Target: Phosphoheptose isomerase, from a Phycisphaerae bacterium; the chain shown may be one domain of it.

Target sequence: MQSLLNAAIDDARNLLEQVRPLAPSLERLARTMLDCWQRRGKVMTCGNGGSCADAIHLAEELSIRFARDRRGLAAIALTDGGAITCAANDYGWERVFSRQVEALGNPGDVLIGFSTSGNSANVIAAVEAARRIGVTTCAFLGKDGGKLKGQADIELHVPHKLTHRVQEAHLLLYHTLCEWIDARVA

Parent sequence at the outset, a 64-residue minibinder: SRRVRRAIRHFRKNTGDLTPIGQERAVARFAELLRSGNYPELLRLGRIFATDEEEAADLAEDAA

This is the structural model for those sequences.
């Protein structure tokens, strides 16, 4: 157990040094989100599996609370069970997020997609739908970035082969985002 | 016109932290707002992409 934990710490430490250059892109996302809320827009989040947990977690940290008492910020994860099962059954698994983006998205809203592979068809379709509507797009990526690489307006690419290491880095990034936003909302 | 092209060029310089697709979409939106005379939205967009309040005001003035 000890050697496994030490290797995980060393791997995570090395990876976290590689995300330091993402600060400008993370600040761009934060400023875009603040402008979105000033215009009474909303943030939508999506992802699969552990990236679904990231989508839910980020959305609730904004809409309810992060680290201090402040007003709720409009954010929703595209995880309603009825919406997902109905869209999957009637339109196919690829459409479970994009169908919701089409229904909920307005120009000036923000979509944040999480995909460690960058190849999740339903996240790709959501980014494409958001682009067509005039929703600003952000992708949190891992591995080689996959098909989503270069396709969102803002990209946070964590170049690591292990999904769980990527998701730990994604968590640090979106918690840093929340901390920066908390300091700038009354 | 010359002021319009200068304003678009200035705005593009502040989009380097976006992907190439993001840069083109942001510049296209800026140019459309400029052509339509939507100066309140131009000022707002300039503040998003400026590094401080003085730069945001300068971008908005260049657009007006």
């Amino acid at each position: 157990m000890q050697s496994l934990l030490n290797a995980a710490i060393d791997d995570a430490r090395n990876l976290l040094e590689q995300v330091r250059p993402l600060a400008p892109s993370l600040e761009r996302l934060a400023r875009t989100m603040l402008d979105c809320w000033q215009r009474r827009g909303k943030v939508m989040t999506c992802g699969n599996g552990g990236s679904c947990a990231d989508a839910i977690h980020l959305a609730e940290e904004l809409s309810i609370r992060f680290a201090r008492d402040r007003r709720g910020l409009a954010a929703i994860a595209l995880t309603d069970g009825g919406a997902i099962t109905c869209a999957a059954n009637d339109y196919g698994w690829e459409r479970v997020f994009s169908r919701q983006v089409e229904a909920l998205g307005n120009p000036g809203d923000v979509l944040i997609g999480f995909s460690t592979s960058g190849n999740s068809a339903n996240v790709i379709a959501a980014v494409e739908a958001a682009r067509r509507i005039g929703v600003t797009t952000c992708a949190f990526l891992g591995k080689d970035g996959g098909k989503l690489k270069g396709q969102a307006d803002i990209e946070l690419h964590v170049p690591h082969k292990l999904t769980h290491r990527v998701q730990e880095a994604h968590l640090l990034l979106y918690h840093t985002l929340c901390e920066w936003i908390d300091a700038r909302v009354a | 016109s010359r002021r319009v092209r200068r304003a678009i060029r200035h705005f593009r310089k502040n989009t380097g932290d976006l992907t190439p697709i993001g840069q083109e979409r942001a510049v296209a939106r800026f140019a459309e707002l400029l052509r339509s005379g939507n100066y309140p939205e131009l000022l707002r967009l300039g503040r998003i992409f400026a590094t401080d309040e003085e730069e945001a005001a300068d971008l908005a003035e260049d657009a007006a």

Every structure here is modelled, and every verdict on binding is likewise computed rather than measured.

## Variant 1: Glu41→Leu with Arg44→Leu

Both mutations fall on the binder's third helix. In the parent sequence, Glu41 forms a salt bridge with the target's Arg39. Arg44 forms one with the target's Asp35 and also packs against Arg39, despite the like charge.

The predicted change in binding is a decrease, so the parent sequence stays as it is. The model gives no reliable placement for this variant, and no new contacts can be read. A likely reason is charge: leucine can pair with neither Arg39 nor Asp35. The two mutations arrive together, so their shares cannot be separated.

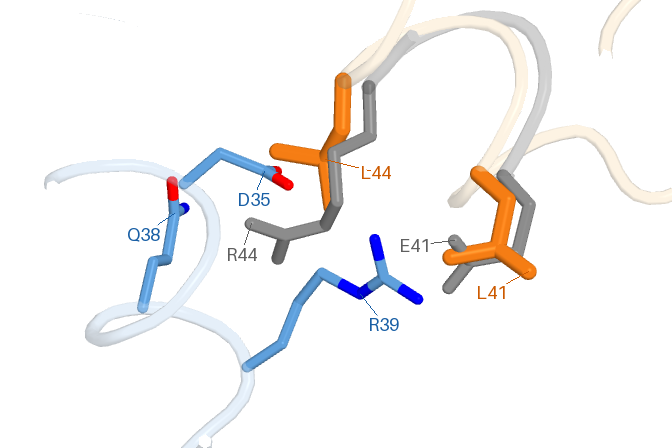
Close-up of Arg44→Leu and Glu41→Leu, with the old side chains in gray, the new ones in orange and the target's Asp35, Gln38 and Arg39 in blue. Here and below, any dashes link polar atoms that lie close in one sampled model; a bond that most other predictions lack is treated as absent in the text.

## Variant 2: Glu41→Asp with Phe49→Ser

Glu41 again starts from its salt bridge with target Arg39. Phe49, near the end of the same helix, packs against the target's Arg28.

This variant is predicted to bind the target more tightly than the parent sequence, and it becomes the new parent. Asp41 keeps the salt bridge with Arg39, as its unchanged charge would suggest. Ser49 replaces packing with a hydrogen bond to Arg28. Elsewhere, the binder's Thr19 now packs on target Asp153, and the backbone of Asp52 bonds to target Glu27, while the backbone bond from Ile48 to Arg28 disappears. Which mutation brings the gain is not resolved.

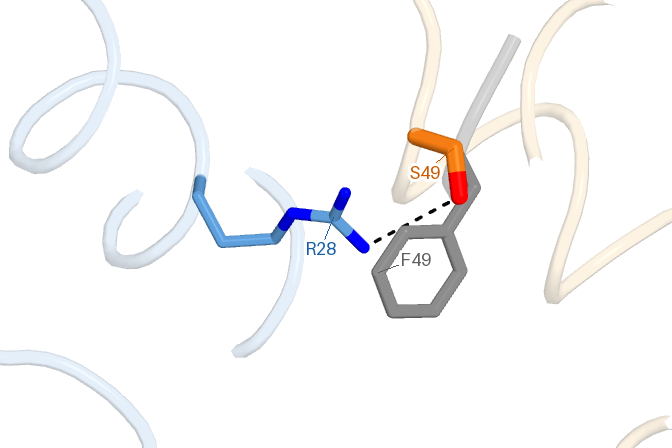
Close-up of Phe49→Ser beside the target's Arg28.

## Variant 3: Val27→Arg, Asp41→Glu and Leu43→Ile

Val27, on the second helix, and Leu43, on the third, have no steady contact with the target. Asp41 holds its salt bridge with target Arg39.

With these three mutations, the binder appears in the predictions to bind the target more tightly, and the variant is carried forward. Glu41 restores the original residue and keeps the salt bridge; Arg27 and Ile43 still make no steady contact. The only other listed change is a loss, of packing between the binder's Asp52 and target Trp180. The contacts therefore do not explain the gain. An effect within the binder itself is possible, but nothing here tests it.

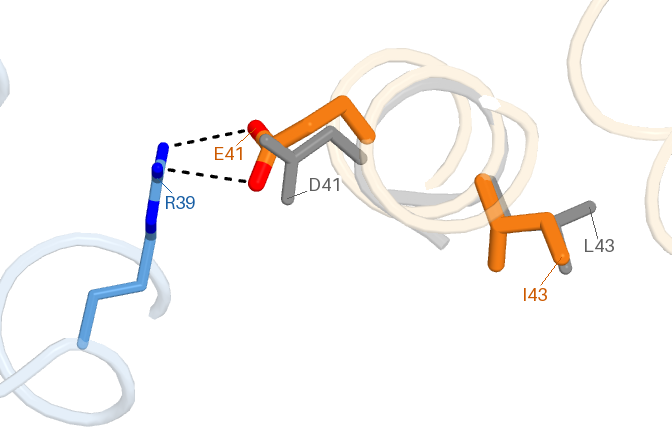
Close-up of Asp41→Glu and Leu43→Ile, with the target's Arg39.

## Variant 4: Ala50→Gln

Ala50 sits in the loop after the third helix, where its backbone hydrogen-bonds to the target's Arg31.

Set against the parent sequence, this variant is predicted to be an equivalent binder, and the parent is retained. Gln50 keeps the backbone bond, and its longer side chain adds packing against Arg31. Glutamine carries no charge to pair with that arginine, which may be why the extra contact brings no predicted benefit.

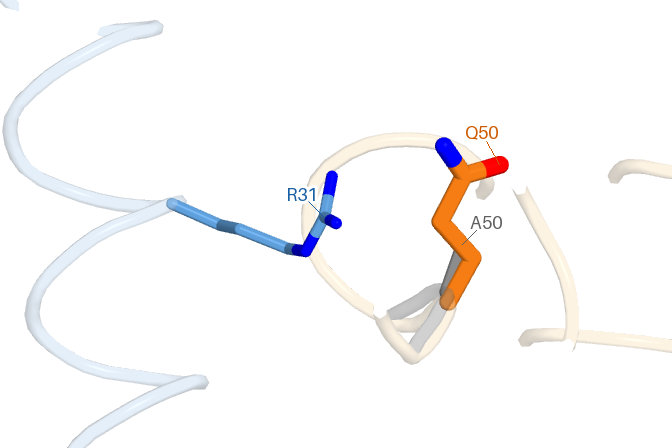
Close-up of Ala50→Gln beside the target's Arg31.

## Variant 5: Thr19→Tyr, Glu41→Asp and Ile48→Asn

Thr19, in the loop between the first two helices, is closely engaged. Its side chain hydrogen-bonds to the backbone of target Ala152 and Asp153, its own backbone bonds to that of Asp153, and it packs on Asp153 as well. Glu41 pairs with target Arg39, and Ile48, on the third helix, packs on target Thr32 and Asp35.

Bearing these substitutions, the binder is predicted to bind the target far less strongly, and the parent sequence stands. The variant has no dependable modelled pose, so its contacts are unknown. Tyrosine is much larger than threonine and may not fit where Thr19 sits so close to the target. That remains tentative, since three mutations are combined.

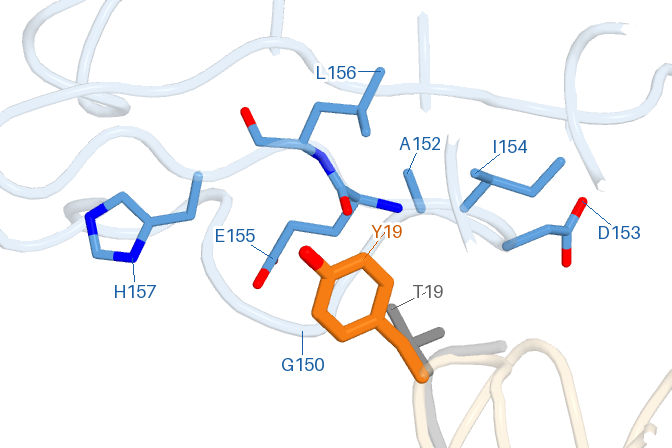
Close-up of Thr19→Tyr, the variant laid onto the earlier design's pose, with the target's Gly150, Ala152 to Glu155, Leu156 and His157.

## Variant 6: Leu18→Phe

Leu18 neighbors Thr19 in the same loop and packs against the target's Arg28.

Carrying this mutation, the binder is expected to attach to the target far less firmly, and the parent sequence is unchanged. Again the model cannot place the variant with confidence. Both residues are hydrophobic, so size is the likelier difference: phenylalanine may be too bulky for this spot.

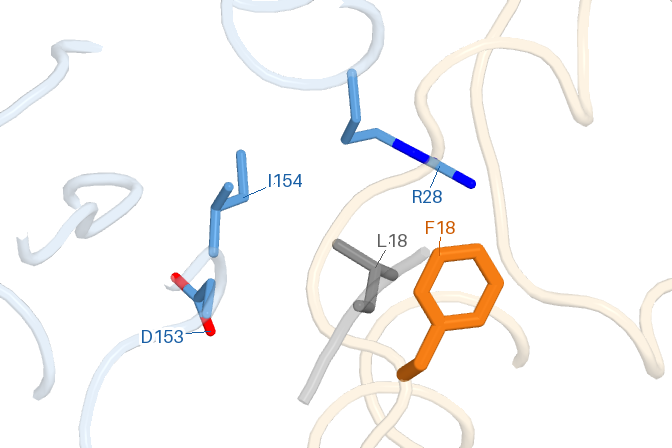
Close-up of Leu18→Phe, the variant laid onto the earlier design's pose, with the target's Arg28, Asp153 and Ile154.

## Variant 7: Ser49→Phe

Ser49, on the third helix, makes a hydrogen bond to the target's Arg28.

The predicted change in binding is an increase, and this variant becomes the parent sequence. Phe49 packs on Arg28 and adds a backbone hydrogen bond to it. The backbones of Ile48 and Ala50 also gain bonds to Arg28, while that of Asn14 loses one. The aromatic ring probably offers the arginine more surface than serine does. Because this mutation stands alone, it also casts doubt on serine as the source of the gain in variant 2.

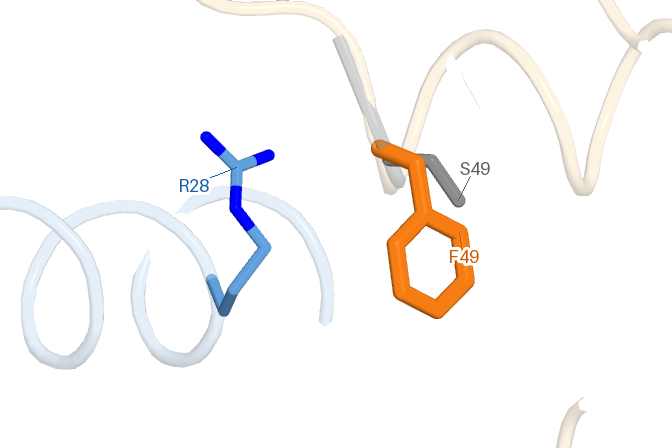
Close-up of Ser49→Phe beside the target's Arg28.

## Variant 8: Ile21→Met with Asp52→Gln

Ile21, on the second helix, packs on the target's Gln151. Asp52, on the fourth, forms salt bridges with target Arg31 and Arg184 and a hydrogen bond to Trp180. Its backbone also bonds to Glu27, whose like charge lies close by.

This variant is predicted to bind the target far less tightly than the parent sequence, which is kept. Met21 shifts its packing to target Arg131, and Gln52 only packs on Glu27. Thr19 loses its packing on Asp153, and the backbone bonds from Phe49 and Ala50 to Arg28 vanish, though Asn14 regains one. The loss of Asp52's negative charge, and with it two salt bridges, is a plausible contributor; this pairing does not separate it from Ile21→Met.

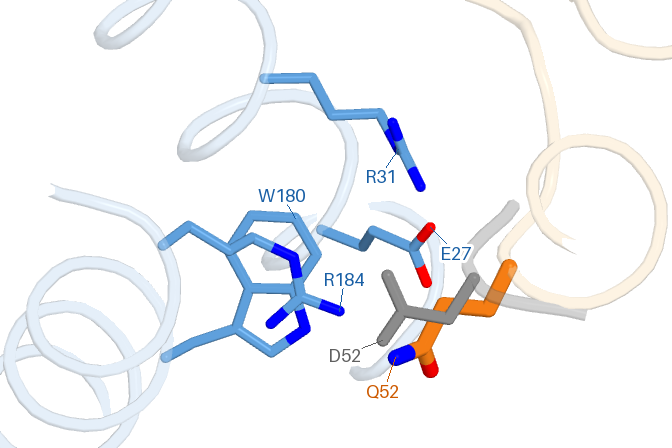
Close-up of Asp52→Gln, with the target's Glu27, Arg31, Trp180 and Arg184.

## Variant 9: Arg25→Tyr, Arg47→Glu and Ile48→Asn

Arg25, on the second helix, forms a salt bridge with target Asp153 and packs on both Asp153 and Arg131, the latter of like charge. Arg47 makes only slight contact with target Arg31. Ile48 packs on Asp35, and its backbone bonds to Arg28.

With these mutations, the binder appears, on prediction, to bind the target far less tightly, and the parent sequence holds. Tyr25 keeps only faint contact with Arg131 and Asp153, and Glu47 gains little at Arg31. Asn48 keeps its earlier contacts and adds a hydrogen bond to Asp35, while Arg44 gains one to target Gln38. Uncharged tyrosine cannot replace Arg25's salt bridge, a likely part of the loss, although the three effects are not isolated.

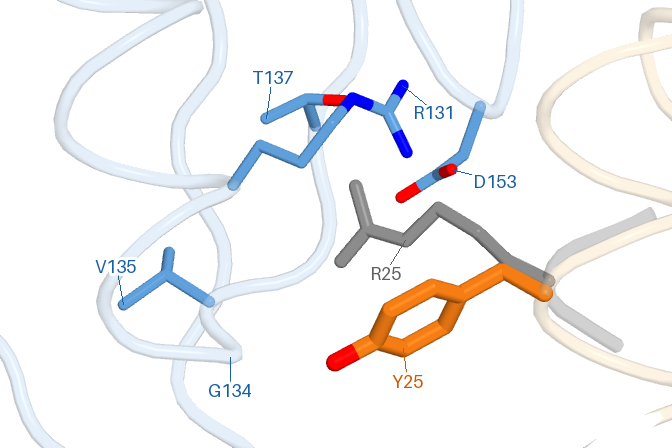
Close-up of Arg25→Tyr, with the target's Arg131, Gly134, Val135, Thr137 and Asp153.

## Variant 10: Asp17→Tyr, Arg44→Asn and Ile48→Gln

Asp17, at the end of the first helix, forms a salt bridge with target Arg28, packs on Pro24 and Arg28, and bonds through its backbone to Ser25. Arg44 pairs with Asp35 and packs on Arg39. Ile48 packs on Asp35 and bonds through its backbone to Arg28.

Set against the parent sequence, this variant is predicted to be a far weaker binder, and it is not adopted. Tyr17 keeps Pro24 and the backbone bond but loses Arg28. Asn44 has only marginal contact with Asp35 and Arg39. Gln48 packs on Thr32 and Asp35 and hydrogen-bonds to Asp35. The likeliest cost is the two lost salt bridges, since neither replacement carries a charge; their separate shares remain unknown.

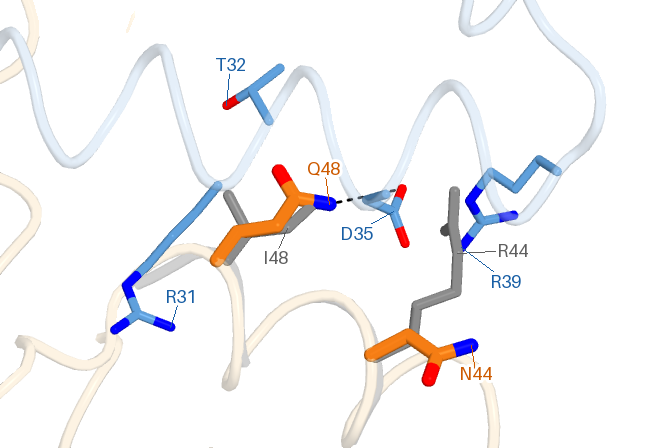
Close-up of Ile48→Gln and Arg44→Asn, with the target's Arg31, Thr32, Asp35 and Arg39.

## Variant 11: Thr51→Val

Thr51 lies in the loop before the fourth helix and makes only light contact with target Glu27, Arg28 and Arg31.

Bearing this substitution, the binder is predicted to bind the target far less strongly, so the parent sequence remains. Val51 retains a slight contact with Glu27 alone. At a distance, Leu18 loses packing on Ile154 and Thr19 loses packing on Asp153, while Glu53 gains a salt bridge with Arg184. Valine lacks threonine's polar hydroxyl, but the listed contacts do not account for so large a drop.

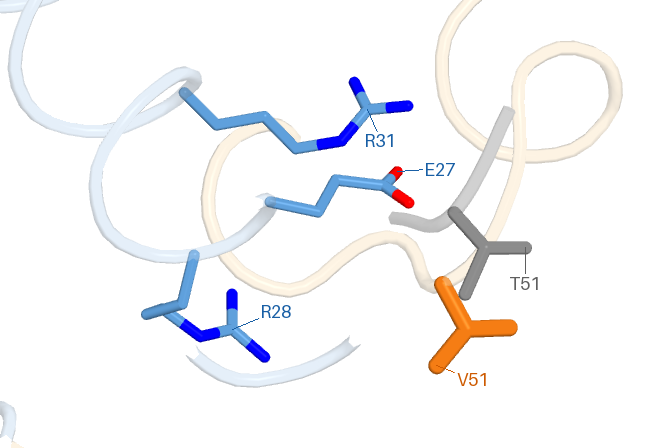
Close-up of Thr51→Val, with the target's Glu27, Arg28 and Arg31.

## Variant 12: Leu18→Gln, Gly22→Arg and Arg25→Trp

Leu18 packs on target Arg28 and Ile154. Gly22, on the second helix, lies lightly against Ala152 and Asp153. Arg25 holds its salt bridge with Asp153 and its packing on Arg131.

Carrying these mutations, the binder is expected to attach to the target far less firmly, and the parent sequence is kept. No trustworthy pose emerges from the model. Tryptophan has no positive charge for Asp153, which may contribute, but the three changes cannot be told apart.

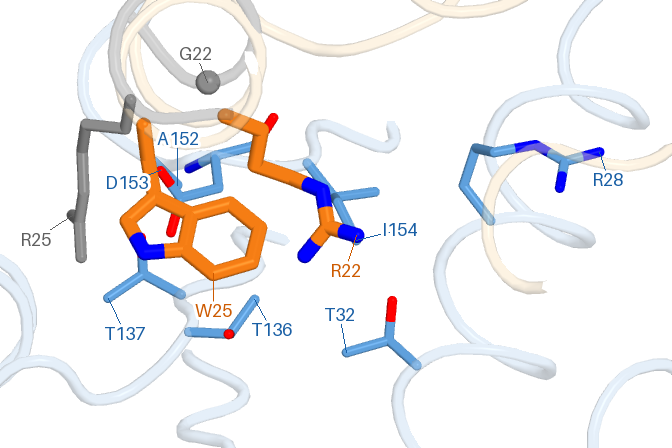
Close-up of Arg25→Trp and Gly22→Arg, the variant laid onto the earlier design's pose, with target residues including Arg28, Ala152, Asp153 and Ile154.

## Variant 13: Asp52→Gln

Here the Asp52 mutation from variant 8 stands alone, in the same parent sequence. Asp52 still has its salt bridges with target Arg31 and Arg184 and its hydrogen bond to Trp180.

The predicted change in binding is a decrease, and the parent sequence stays. Gln52 packs on Trp180 but forms neither salt bridge. Glu55 picks up one with Arg184, evidently without full compensation. Loss of charge is the probable reason. The drop is smaller than in variant 8, which suggests that Ile21→Met adds a cost of its own.

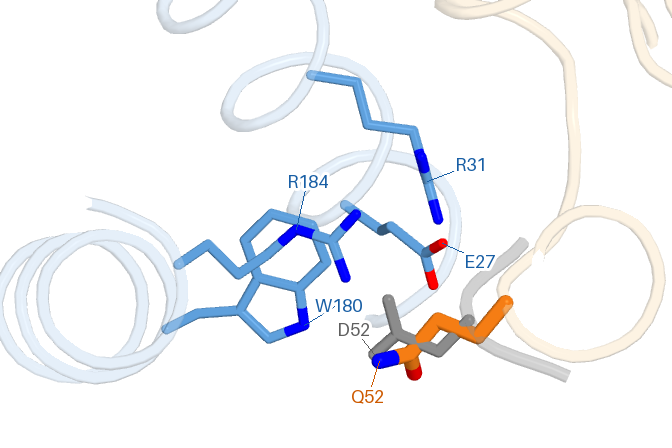
Close-up of Asp52→Gln as a single mutation, with the target's Glu27, Arg31, Trp180 and Arg184.

## Variant 14: Thr15→Gly

Thr15, near the end of the first helix, has no steady contact with the target.

This variant is predicted to bind the target more tightly than the parent sequence, and it becomes the new parent. Gly15 makes no steady contact either, and the one listed change is that Phe49 no longer packs on Arg28. The contacts leave the gain unexplained; glycine's greater backbone flexibility may matter.

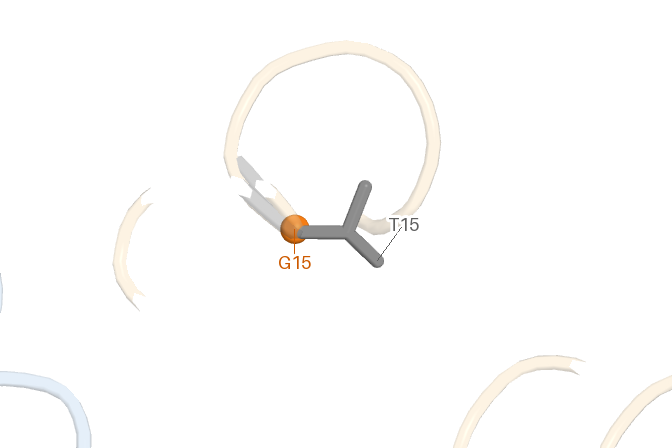
Close-up of Thr15→Gly, where no target residue is close enough to be drawn.

## Variant 15: Gly22→Lys

Gly22 touches target Ala152 and Asp153 only lightly.

With this mutation, the binder appears, in the prediction, to bind the target far less tightly, and the parent sequence is unchanged. Lys22 packs on Asp153, but Arg25 loses its packing on Arg131 and its hydrogen bonds to the backbone of Arg131 and Val135. A large, charged side chain probably disturbs the neighboring arginine.

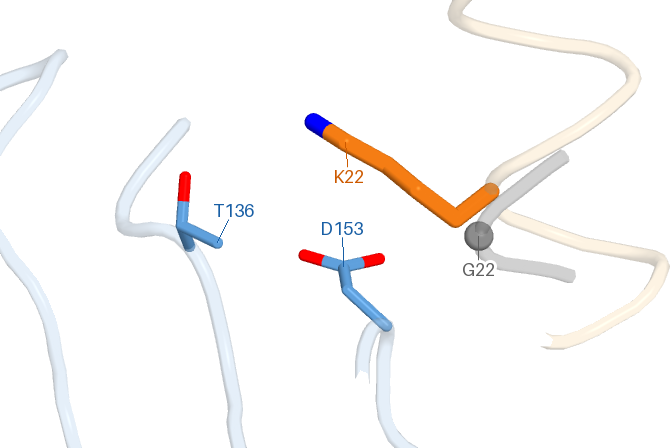
Close-up of Gly22→Lys, with the target's Thr136 and Asp153.

## The resulting design

The best design overall is variant 14: SRRVRRAIRHFRKNGGDLTPIGQERARARFAELLRSGNYPELIRLGRIFATDEEEAADLAEDAA

It differs from the first sequence by Thr15→Gly, Val27→Arg and Leu43→Ile, and is predicted to be a far stronger binder. None of the three residues steadily touches the target.

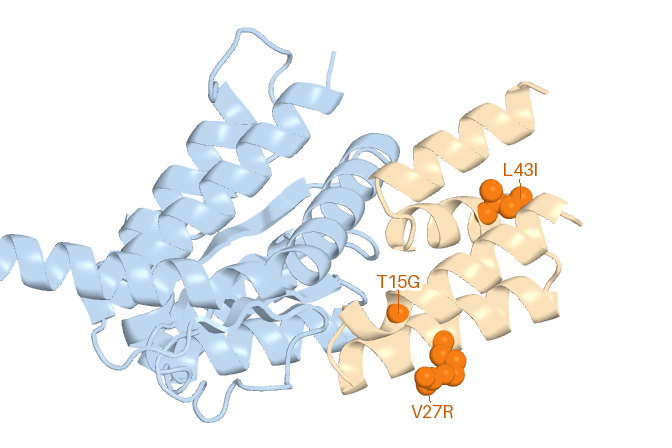
The whole final complex, target in pale blue and binder in pale orange, with the side chains that differ from the start as orange spheres.

## What this target wants from a binder

The predictions favor charges matched to the target's own. An acid at position 52 faces Arg31 and Arg184, and its loss alone lowers predicted binding. Asp17 opposite Arg28, Arg25 opposite Asp153 and Arg44 opposite Asp35 follow the same logic, though they change only in combinations. At position 41, either acid keeps the salt bridge with Arg39.

The loop at 18 and 19 favors a compact fit. Leu18 should not become phenylalanine; the cases against glutamine there and tyrosine at 19 are less certain. Gly22 is best left small, and Thr51 left alone, even without a clear reason. At position 49, phenylalanine is favored over serine in the later background. Polar replacements of Ile48 appear only in losing combinations, so their own effect is open.

Extra contact is no guarantee of gain, as Gln50 and Lys22 show, and positions away from the target can still matter.